Scientist: A valine on one of the target's strands offers a binder both a greasy side chain and a backbone to pair with. The target is a DUF3846 domain-containing protein from Burkholderia, and the binder is a nanobody, numbered sequentially along its chain.

Target: MVEVVRVNAQRETLALEGLTEFEILRALQNAVGGYIQVLRLRDGSIMVANEDGDIRNLPYNALASGLAGDQIVGDVVVMSDAEMRKYMGD

Starting nanobody: EVQLVESGGGLVQPGGSLRLSCAASGRTYILLTMAWFRQAPGQEREFVAGINRFTGSTLYADSVRGRFTNSRDNSKNTLYLQMNSLRAEDTAVYYCAASTGSLRLDSISASQMNYWGQGTLVTVSS

A model of the two together, with the target as the first chain:
Amino acid sequence: MVEVVRVNAQRETLALEGLTEFEILRALQNAVGGYIQVLRLRDGSIMVANEDGDIRNLPYNALASGLAGDQIVGDVVVMSDAEMRKYMGD
Amino acid sequence: EVQLVESGGGLVQPGGSLRLSCAASGRTYILLTMAWFRQAPGQEREFVAGINRFTGSTLYADSVRGRFTNSRDNSKNTLYLQMNSLRAEDTAVYYCAASTGSLRLDSISASQMNYWGQGTLVTVSS
Repeated sequence: MVEVVRVNAQRETLALEGLTEFEILRALQNAVGGYIQVLRLRDGSIMVANEDGDIRNLPYNALASGLAGDQIVGDVVVMSDAEMRKYMGD
Repeated sequence: EVQLVESGGGLVQPGGSLRLSCAASGRTYILLTMAWFRQAPGQEREFVAGINRFTGSTLYADSVRGRFTNSRDNSKNTLYLQMNSLRAEDTAVYYCAASTGSLRLDSISASQMNYWGQGTLVTVSS
């Protein structure tokens, strides 16, 4: 399940089924509030975060940081590797 | 993992052309930016050209703008650098690099790259 993990610890489903690659990129950018980076988590899942989060002083995301085992700021998107391949791969 | 393999380097006369290729394999769907860098002897790696996966937008270093063209073949996960009107100062080892970030194209640097190829030598000599 593709989820948005908010700084306030709310989790929301992000619907990507049926979207084009460009629409998916735009949905990910909207969810994180800017340019994106892809982080691979230790369990093999994918976290999409704002690549400018430190520069923009985005707030600490405790839930996302726990998932990543690293300091994560701003709202993020989390999905499985299979979901990333489905939506972003060939 | 992701692997990048460059090819197409060689010896060419000034004014000549070469086409470099970078084949990406593995988990290529996590790559959002691909770029070419080059390194001449005794110098640091310098940015040459970068491309955003989804928009196809390409940025060029001032020294190569108008002479080099960056493009991508999504069906083969291959990045190309067409180099025209080559000059002696283009002599360098050319590296393919990729980032998992979408990156601002106006500020691409080597430190932002997550993956690097081994390099391919381009020599421009009369």

Colleague: That valine is V38. All structures and outcomes here are computed predictions, with no experimental check. We compare each mutant with the template, the best design so far.

Scientist: Characterise the effect of L to V at position 32, in the binder's CDR1.

Colleague: Predicted binding suffers badly. L32 rests against target I36 and V38, and the mutant has no reliable placement. Valine is one carbon shorter and may not reach this hydrophobic patch.

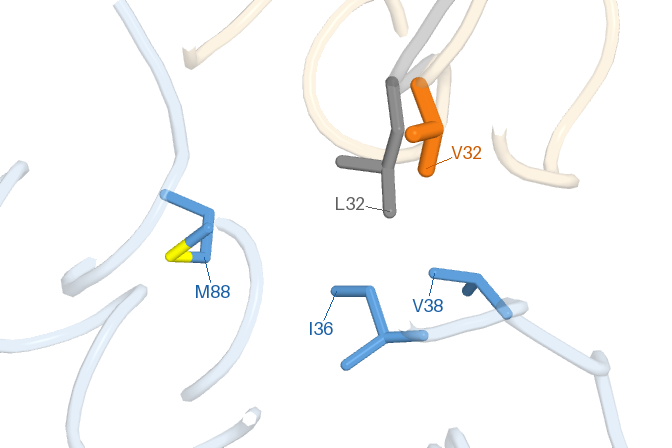
L to V at position 32 near target I36, V38 and M88, with the old side chain gray, the new one orange and target residues blue. Throughout, dashed lines are the polar contacts of just the one model drawn; the text counts only contacts that most of the models share.

Scientist: Is T to A at position 100, in CDR3, a gain-of-affinity edit?

Colleague: No, predicted affinity falls sharply. T100 pairs backbones with target V38, and its side chain adds another hydrogen bond to that backbone. Alanine lacks the hydroxyl, which may be why no dependable complex emerges.

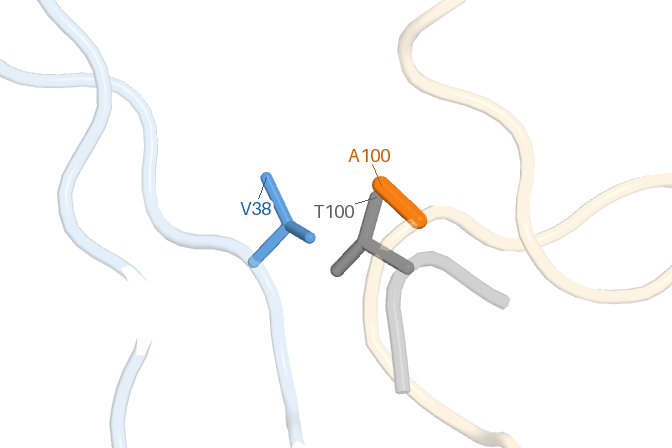
T to A at position 100 beside target V38.

Scientist: True or false: Y to F at position 29, T to P at 100 and L to N at 103 would together boost affinity.

Colleague: False; computed affinity plunges, and the binding mode is uncertain. Phenylalanine cannot make Y29's hydrogen bond to target D81, and proline lacks both a hydroxyl and a backbone NH to offer target V38. L103 bonds to target E51 through its backbone. No single edit can be blamed.

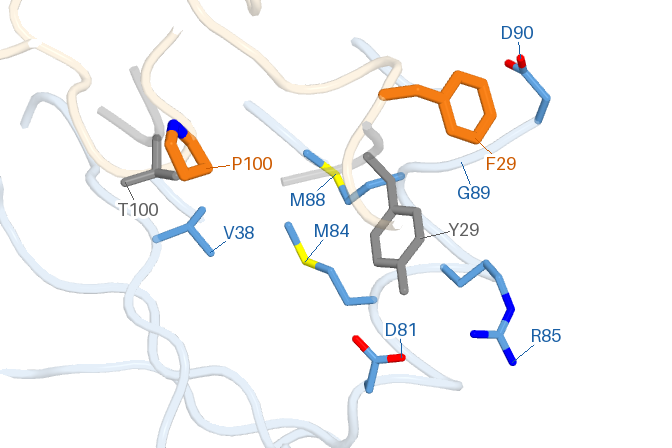
Y to F at position 29 and T to P at 100, overlaid on the earlier pose, with target V38, D81 and M84.

Scientist: Would R to K at position 104 hurt the binder's grip?

Colleague: No, it is expected to improve it, and this mutant becomes the template. Both side chains lie against target Y35 and form a salt bridge with D52, so the contacts don't explain the gain.

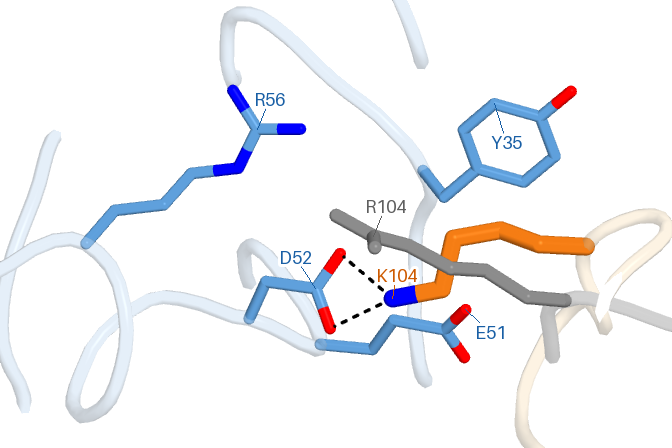
R to K at position 104 near target Y35, E51 and D52.

Scientist: What does F to W at position 54, in CDR2, do to binding?

Colleague: Modelled binding suffers greatly. The template's F54 touches target L25 and Q29, whereas tryptophan meets L25, L28, I36 and M88. Binder E1 also loses its salt bridge to target R40, so the larger ring may shift the whole nanobody.

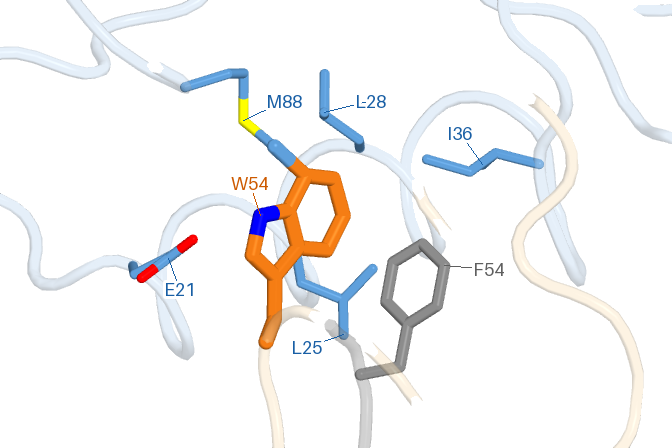
F to W at position 54, with the old binder overlaid on the new pose, near target L25, L28 and I36.

Scientist: Do we gain affinity from R to H at position 27, Y to W at 29, F to T at 54 and S to Q at 102?

Colleague: Yes, predicted affinity improves, and all four enter the template. Binder R27 bridges to target D81 but crowds the like charge of R40; histidine hydrogen-bonds to R40 instead, plausibly easing repulsion. W29 keeps the hydrogen bond to target D81, and T54 settles against target E21. Q102 preserves serine's bonds to target I36 and reaches Q29 too. The credit cannot be divided among them.

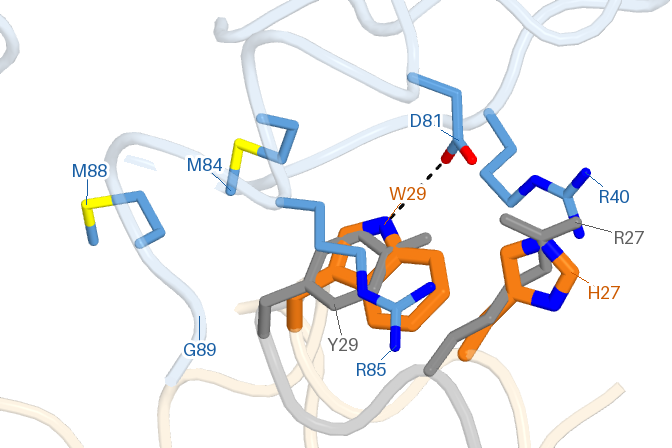
Y to W at position 29 and R to H at 27 near target R40, D81, M84 and R85.

Scientist: True or false: H to G at position 27, I to L at 30 and L to Q at 103 would raise affinity.

Colleague: False; predicted affinity drops steeply. Glycine gives up histidine's hold on target R40, and leucine only grazes target V38 and R40, where isoleucine sits snugly. Q103 gains a backbone bond to target E51, but binder K104 loses its salt bridge there. The loosened CDR1 is a plausible cause.

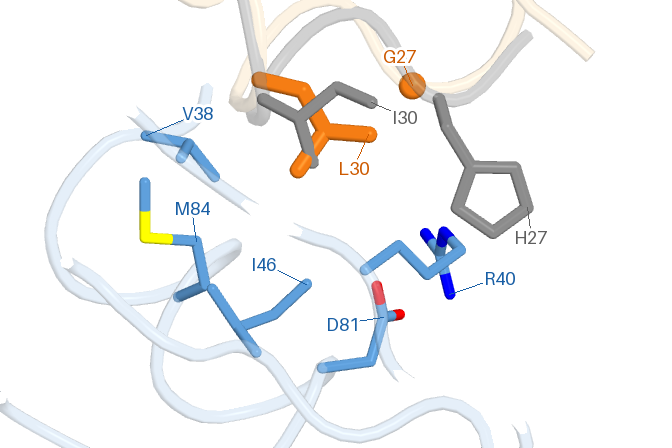
I to L at position 30 and H to G at 27 near target V38, R40 and I46.

Scientist: Would M to L at position 34, T to L at 55 and G to M at 101 weaken the grip?

Colleague: No, they should strengthen it in the model, and all three are carried forward. L55 nestles against target F22 and L25, which threonine only brushes, and M101 lies along target E51, where glycine has little contact. Position 34 makes no lasting contact either way. Burying more nonpolar surface may help, though no edit is isolated.

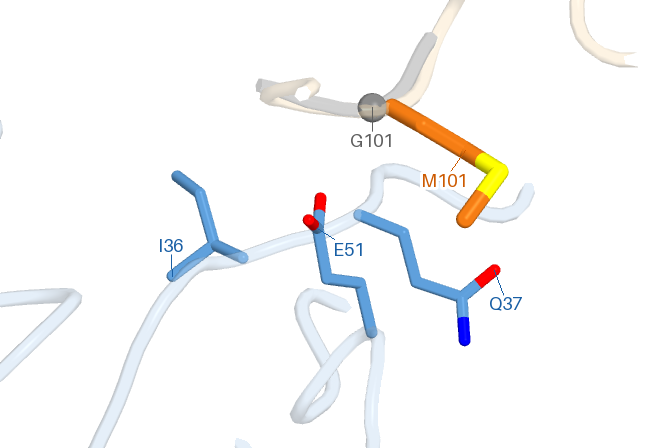
G to M at position 101 near target I36, Q37 and E51.

Scientist: Characterise the effect of T to I at position 100.

Colleague: Computed binding suffers severely. Isoleucine keeps the backbone pairing with target V38 but loses the side-chain hydrogen bond and the packing. It is branched like threonine, so together with alanine it points to the hydroxyl as the feature that matters.

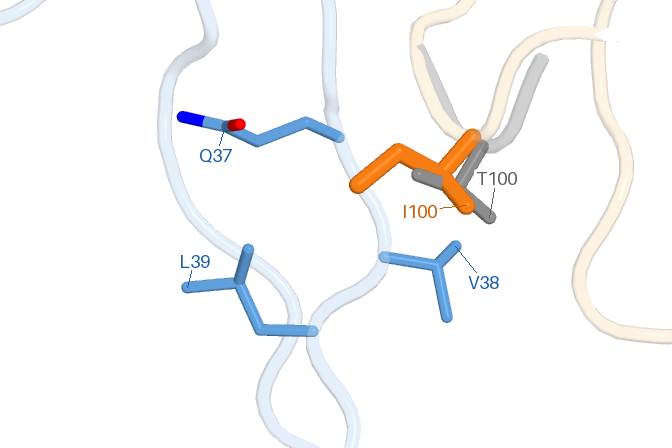
T to I at position 100 near target Q37, V38 and L39.

Scientist: Is there an affinity gain from H to R at position 27, L to T at 55, M to A at 101 and K to R at 104?

Colleague: No, a large loss is predicted. R27 regains target D81 but again faces the positive R40. T55 lets go of target F22 and L25, and A101 touches target Q37 instead of E51. R104 keeps its salt bridge while approaching target R56, another like charge. Repulsion and lost packing could both contribute.

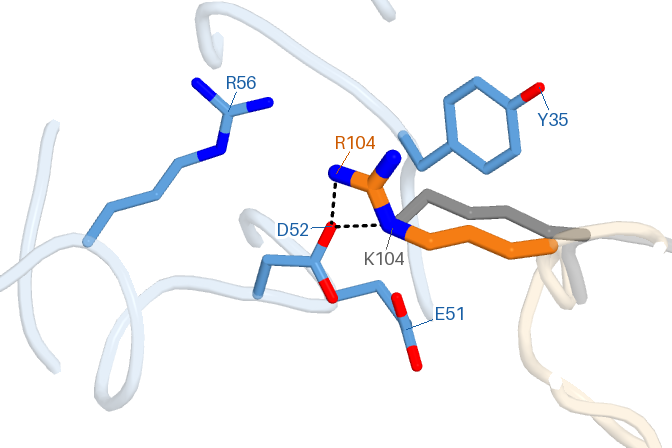
K to R at position 104 near target Y35, D52 and R56.

Scientist: True or false: L to I at position 55 would boost affinity.

Colleague: False; modelled affinity goes down. Isoleucine holds target L25 but misses F22, and the binder's framework K76 loses its salt bridge to target E21. The two side chains are isomers, so shape seems to matter as well as greasiness.

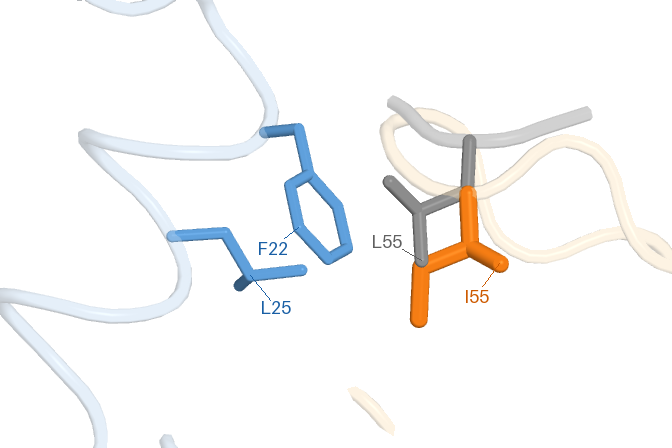
L to I at position 55 beside target F22 and L25.

Scientist: Would H to K at position 27, L to F at 32, T to N at 54 and L to I at 103 hurt the grip?

Colleague: Yes, the prediction is much weaker binding. K27 puts a positive charge by target R40 and loses the hydrogen bond. F32 reaches beyond target I36 and V38 to M84 and M88, N54 moves from target E21 to L25, and position 103 stays clear. Binder L55 comes off its patch, so the new contacts may come at the cost of overall fit.

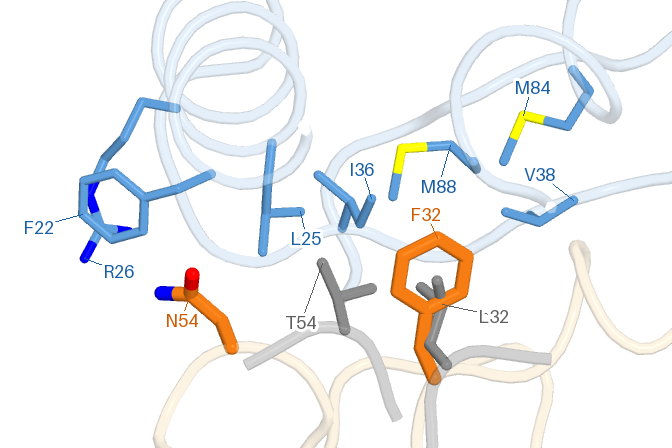
L to F at position 32 and T to N at 54 near target L25, I36, V38 and M88.

Scientist: How does binding respond to H to R at position 27, I to F at 30, L to T at 55 and M to G at 101?

Colleague: It suffers heavily in the prediction, with no trustworthy pose to inspect. The edits replace side chains that contact target R40, V38, F22, L25 and E51, so several supports may be failing at once.

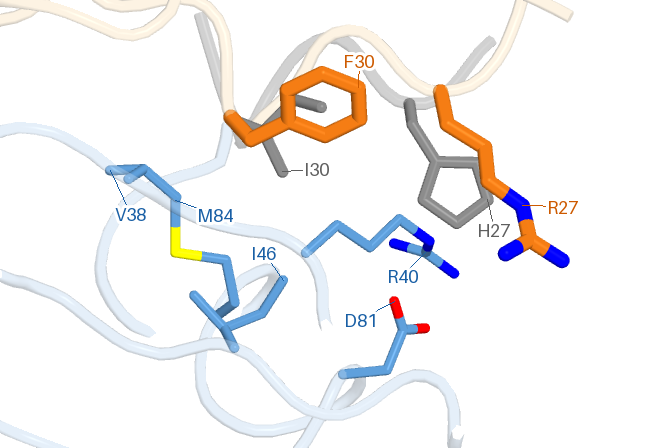
H to R at position 27 and I to F at 30 near target V38, R40 and D81.

Scientist: Do T to Y at position 54, L to R at 55 and L to I at 103 add affinity?

Colleague: No, they reduce predicted affinity. Y54 extends from target E21 to L25 and M88, bonding to the M88 backbone, and I103 gains a backbone bond to target E51. But R55 abandons target F22 and L25, a poor home for a charge, and that may outweigh the gains.

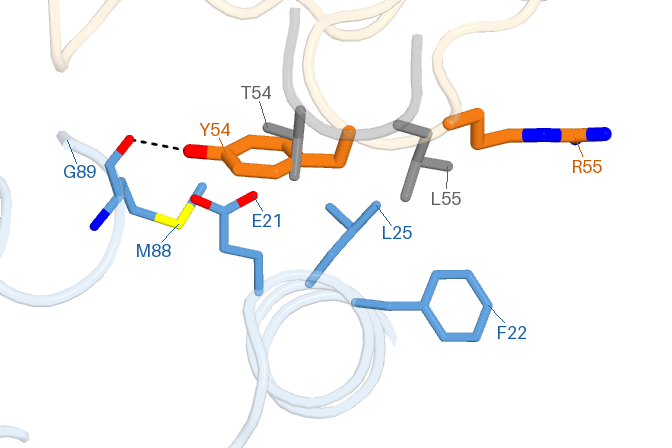
T to Y at position 54 and L to R at 55 near target E21, F22, L25 and M88.

Scientist: True or false: K to M at position 104 would increase affinity.

Colleague: False; computed affinity declines. Methionine still lies against target Y35 but cannot form the salt bridge with D52, which suggests that the positive charge is useful here.

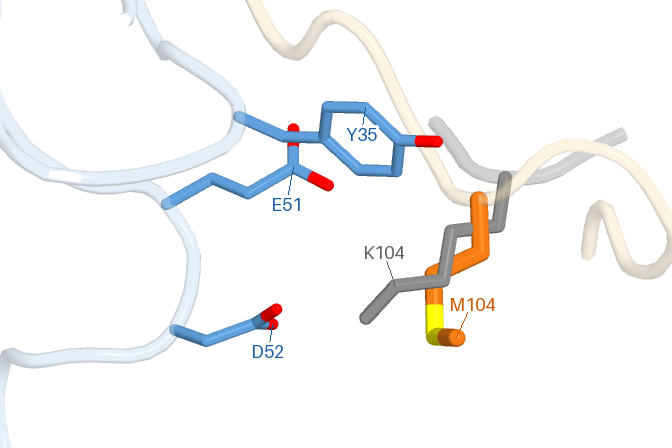
K to M at position 104 near target Y35 and D52.

Scientist: Would I to F at position 30, L to P at 32, T to K at 54 and L to F at 55 loosen the grip?

Colleague: Yes, drastically in the model, which finds no convincing arrangement. Both CDR1 side chains covering target V38 change, as do the CDR2 pair facing target E21, F22 and L25. Proline may also distort the loop, but the cause remains unresolved.

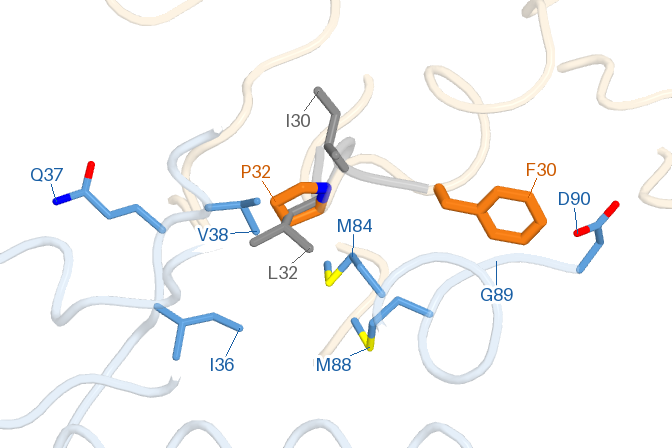
I to F at position 30 and L to P at 32, overlaid on the earlier pose, with target I36, V38 and M84.

Scientist: Characterise the effect of Q to I at position 102.

Colleague: Predicted binding suffers. Isoleucine retains the backbone bonds and the packing against target Y35 and I36, but loses glutamine's side-chain hydrogen bonds to Q29 and the I36 backbone. Binder T54 and L55 also slip off their contacts. A polar tip appears to help seat the binder.

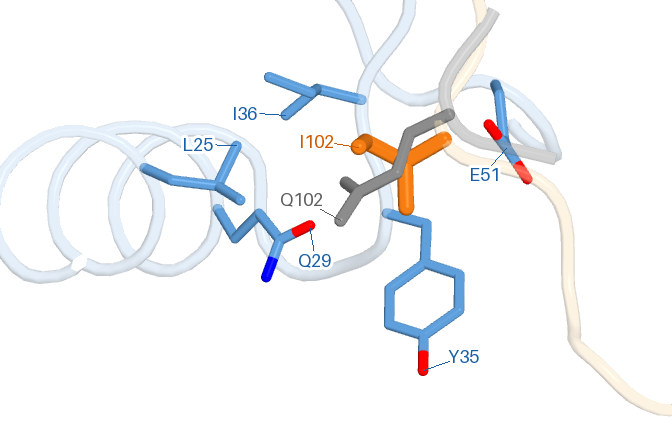
Q to I at position 102 near target Q29, Y35 and I36.

Scientist: Is affinity gained with H to R at position 27, W to Y at 29, L to T at 55 and K to R at 104?

Colleague: No, modelled affinity is far lower. Y29 keeps the bond to target D81 and adds M88, while R27 and R104 gain salt bridges to target D81 and E51, respectively. Yet R27 again neighbours target R40, and T55 only skims target L25. Extra salt bridges apparently do not compensate.

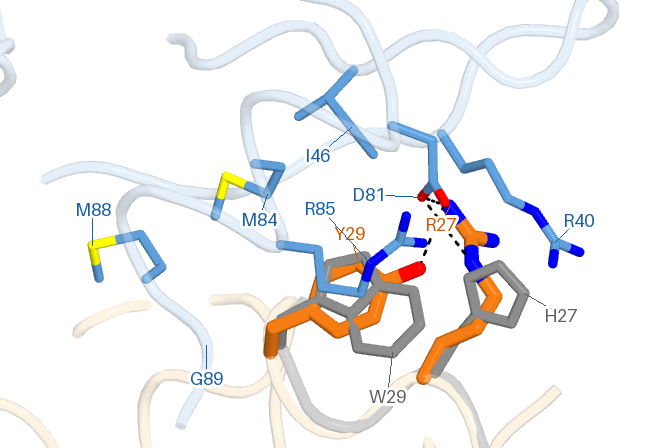
W to Y at position 29 and H to R at 27 near target R40, D81 and M88.

Scientist: True or false: K to R at position 104, alone, would boost affinity.

Colleague: False; predicted affinity stays about level, so the template keeps lysine. Arginine maintains the contacts with target Y35 and D52 and adds a salt bridge to E51. Lysine's earlier advantage therefore seems to depend on the surrounding design.

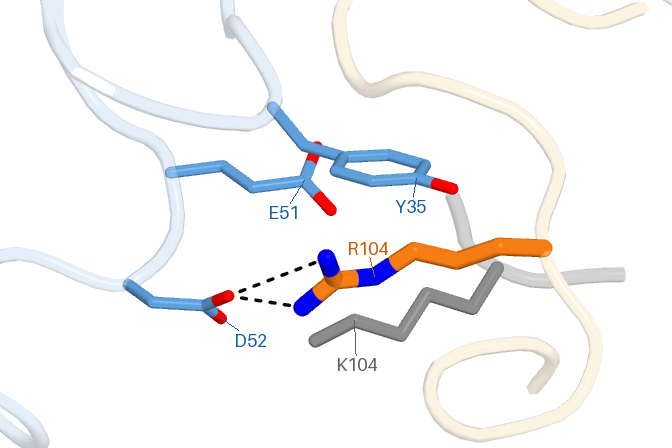
K to R at position 104 near target Y35, E51 and D52.

Scientist: Which design is best overall?

Colleague: The current template, which has a confidently modelled interface and is predicted to bind far better than the start. It carries H27, W29, L34, T54, L55, M101, Q102 and K104.

Final nanobody: EVQLVESGGGLVQPGGSLRLSCAASGHTWILLTLAWFRQAPGQEREFVAGINRTLGSTLYADSVRGRFTNSRDNSKNTLYLQMNSLRAEDTAVYYCAASTMQLKLDSISASQMNYWGQGTLVTVSS

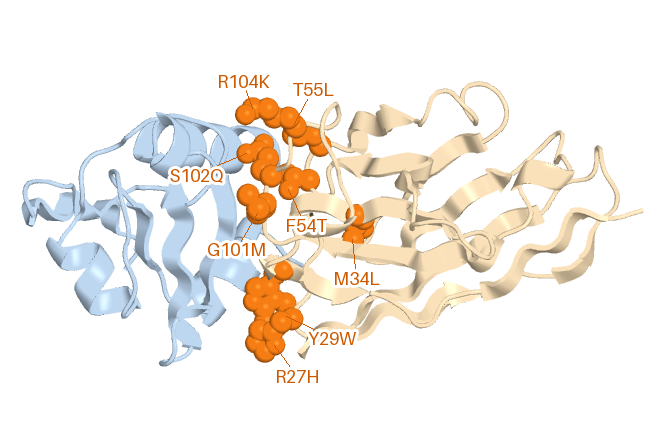
The final complex, with the target pale blue, the binder pale orange and side chains that differ from the start as orange spheres.

Scientist: So what does this target want from a binder?

Colleague: The predictions favor a CDR3 that pairs with the target's strand at I36 and V38, with threonine's hydroxyl at binder position 100 and a polar glutamine at 102. They favor a positive side chain at 104 for target D52, leucine at 32 over target I36 and V38, and leucine at 55 against target F22 and L25. Less certainly, since the evidence comes from combined edits, they favor histidine at 27 beside target R40, a hydrogen-bonding aromatic at 29 for target D81, isoleucine at 30 on target V38 and methionine at 101 along target E51.

They argue against shortening L32, putting tryptophan at 54, removing the polar groups at 100, 102 or 104, and probably placing a positive charge beside target R40. More contacts alone do not ensure better predicted binding.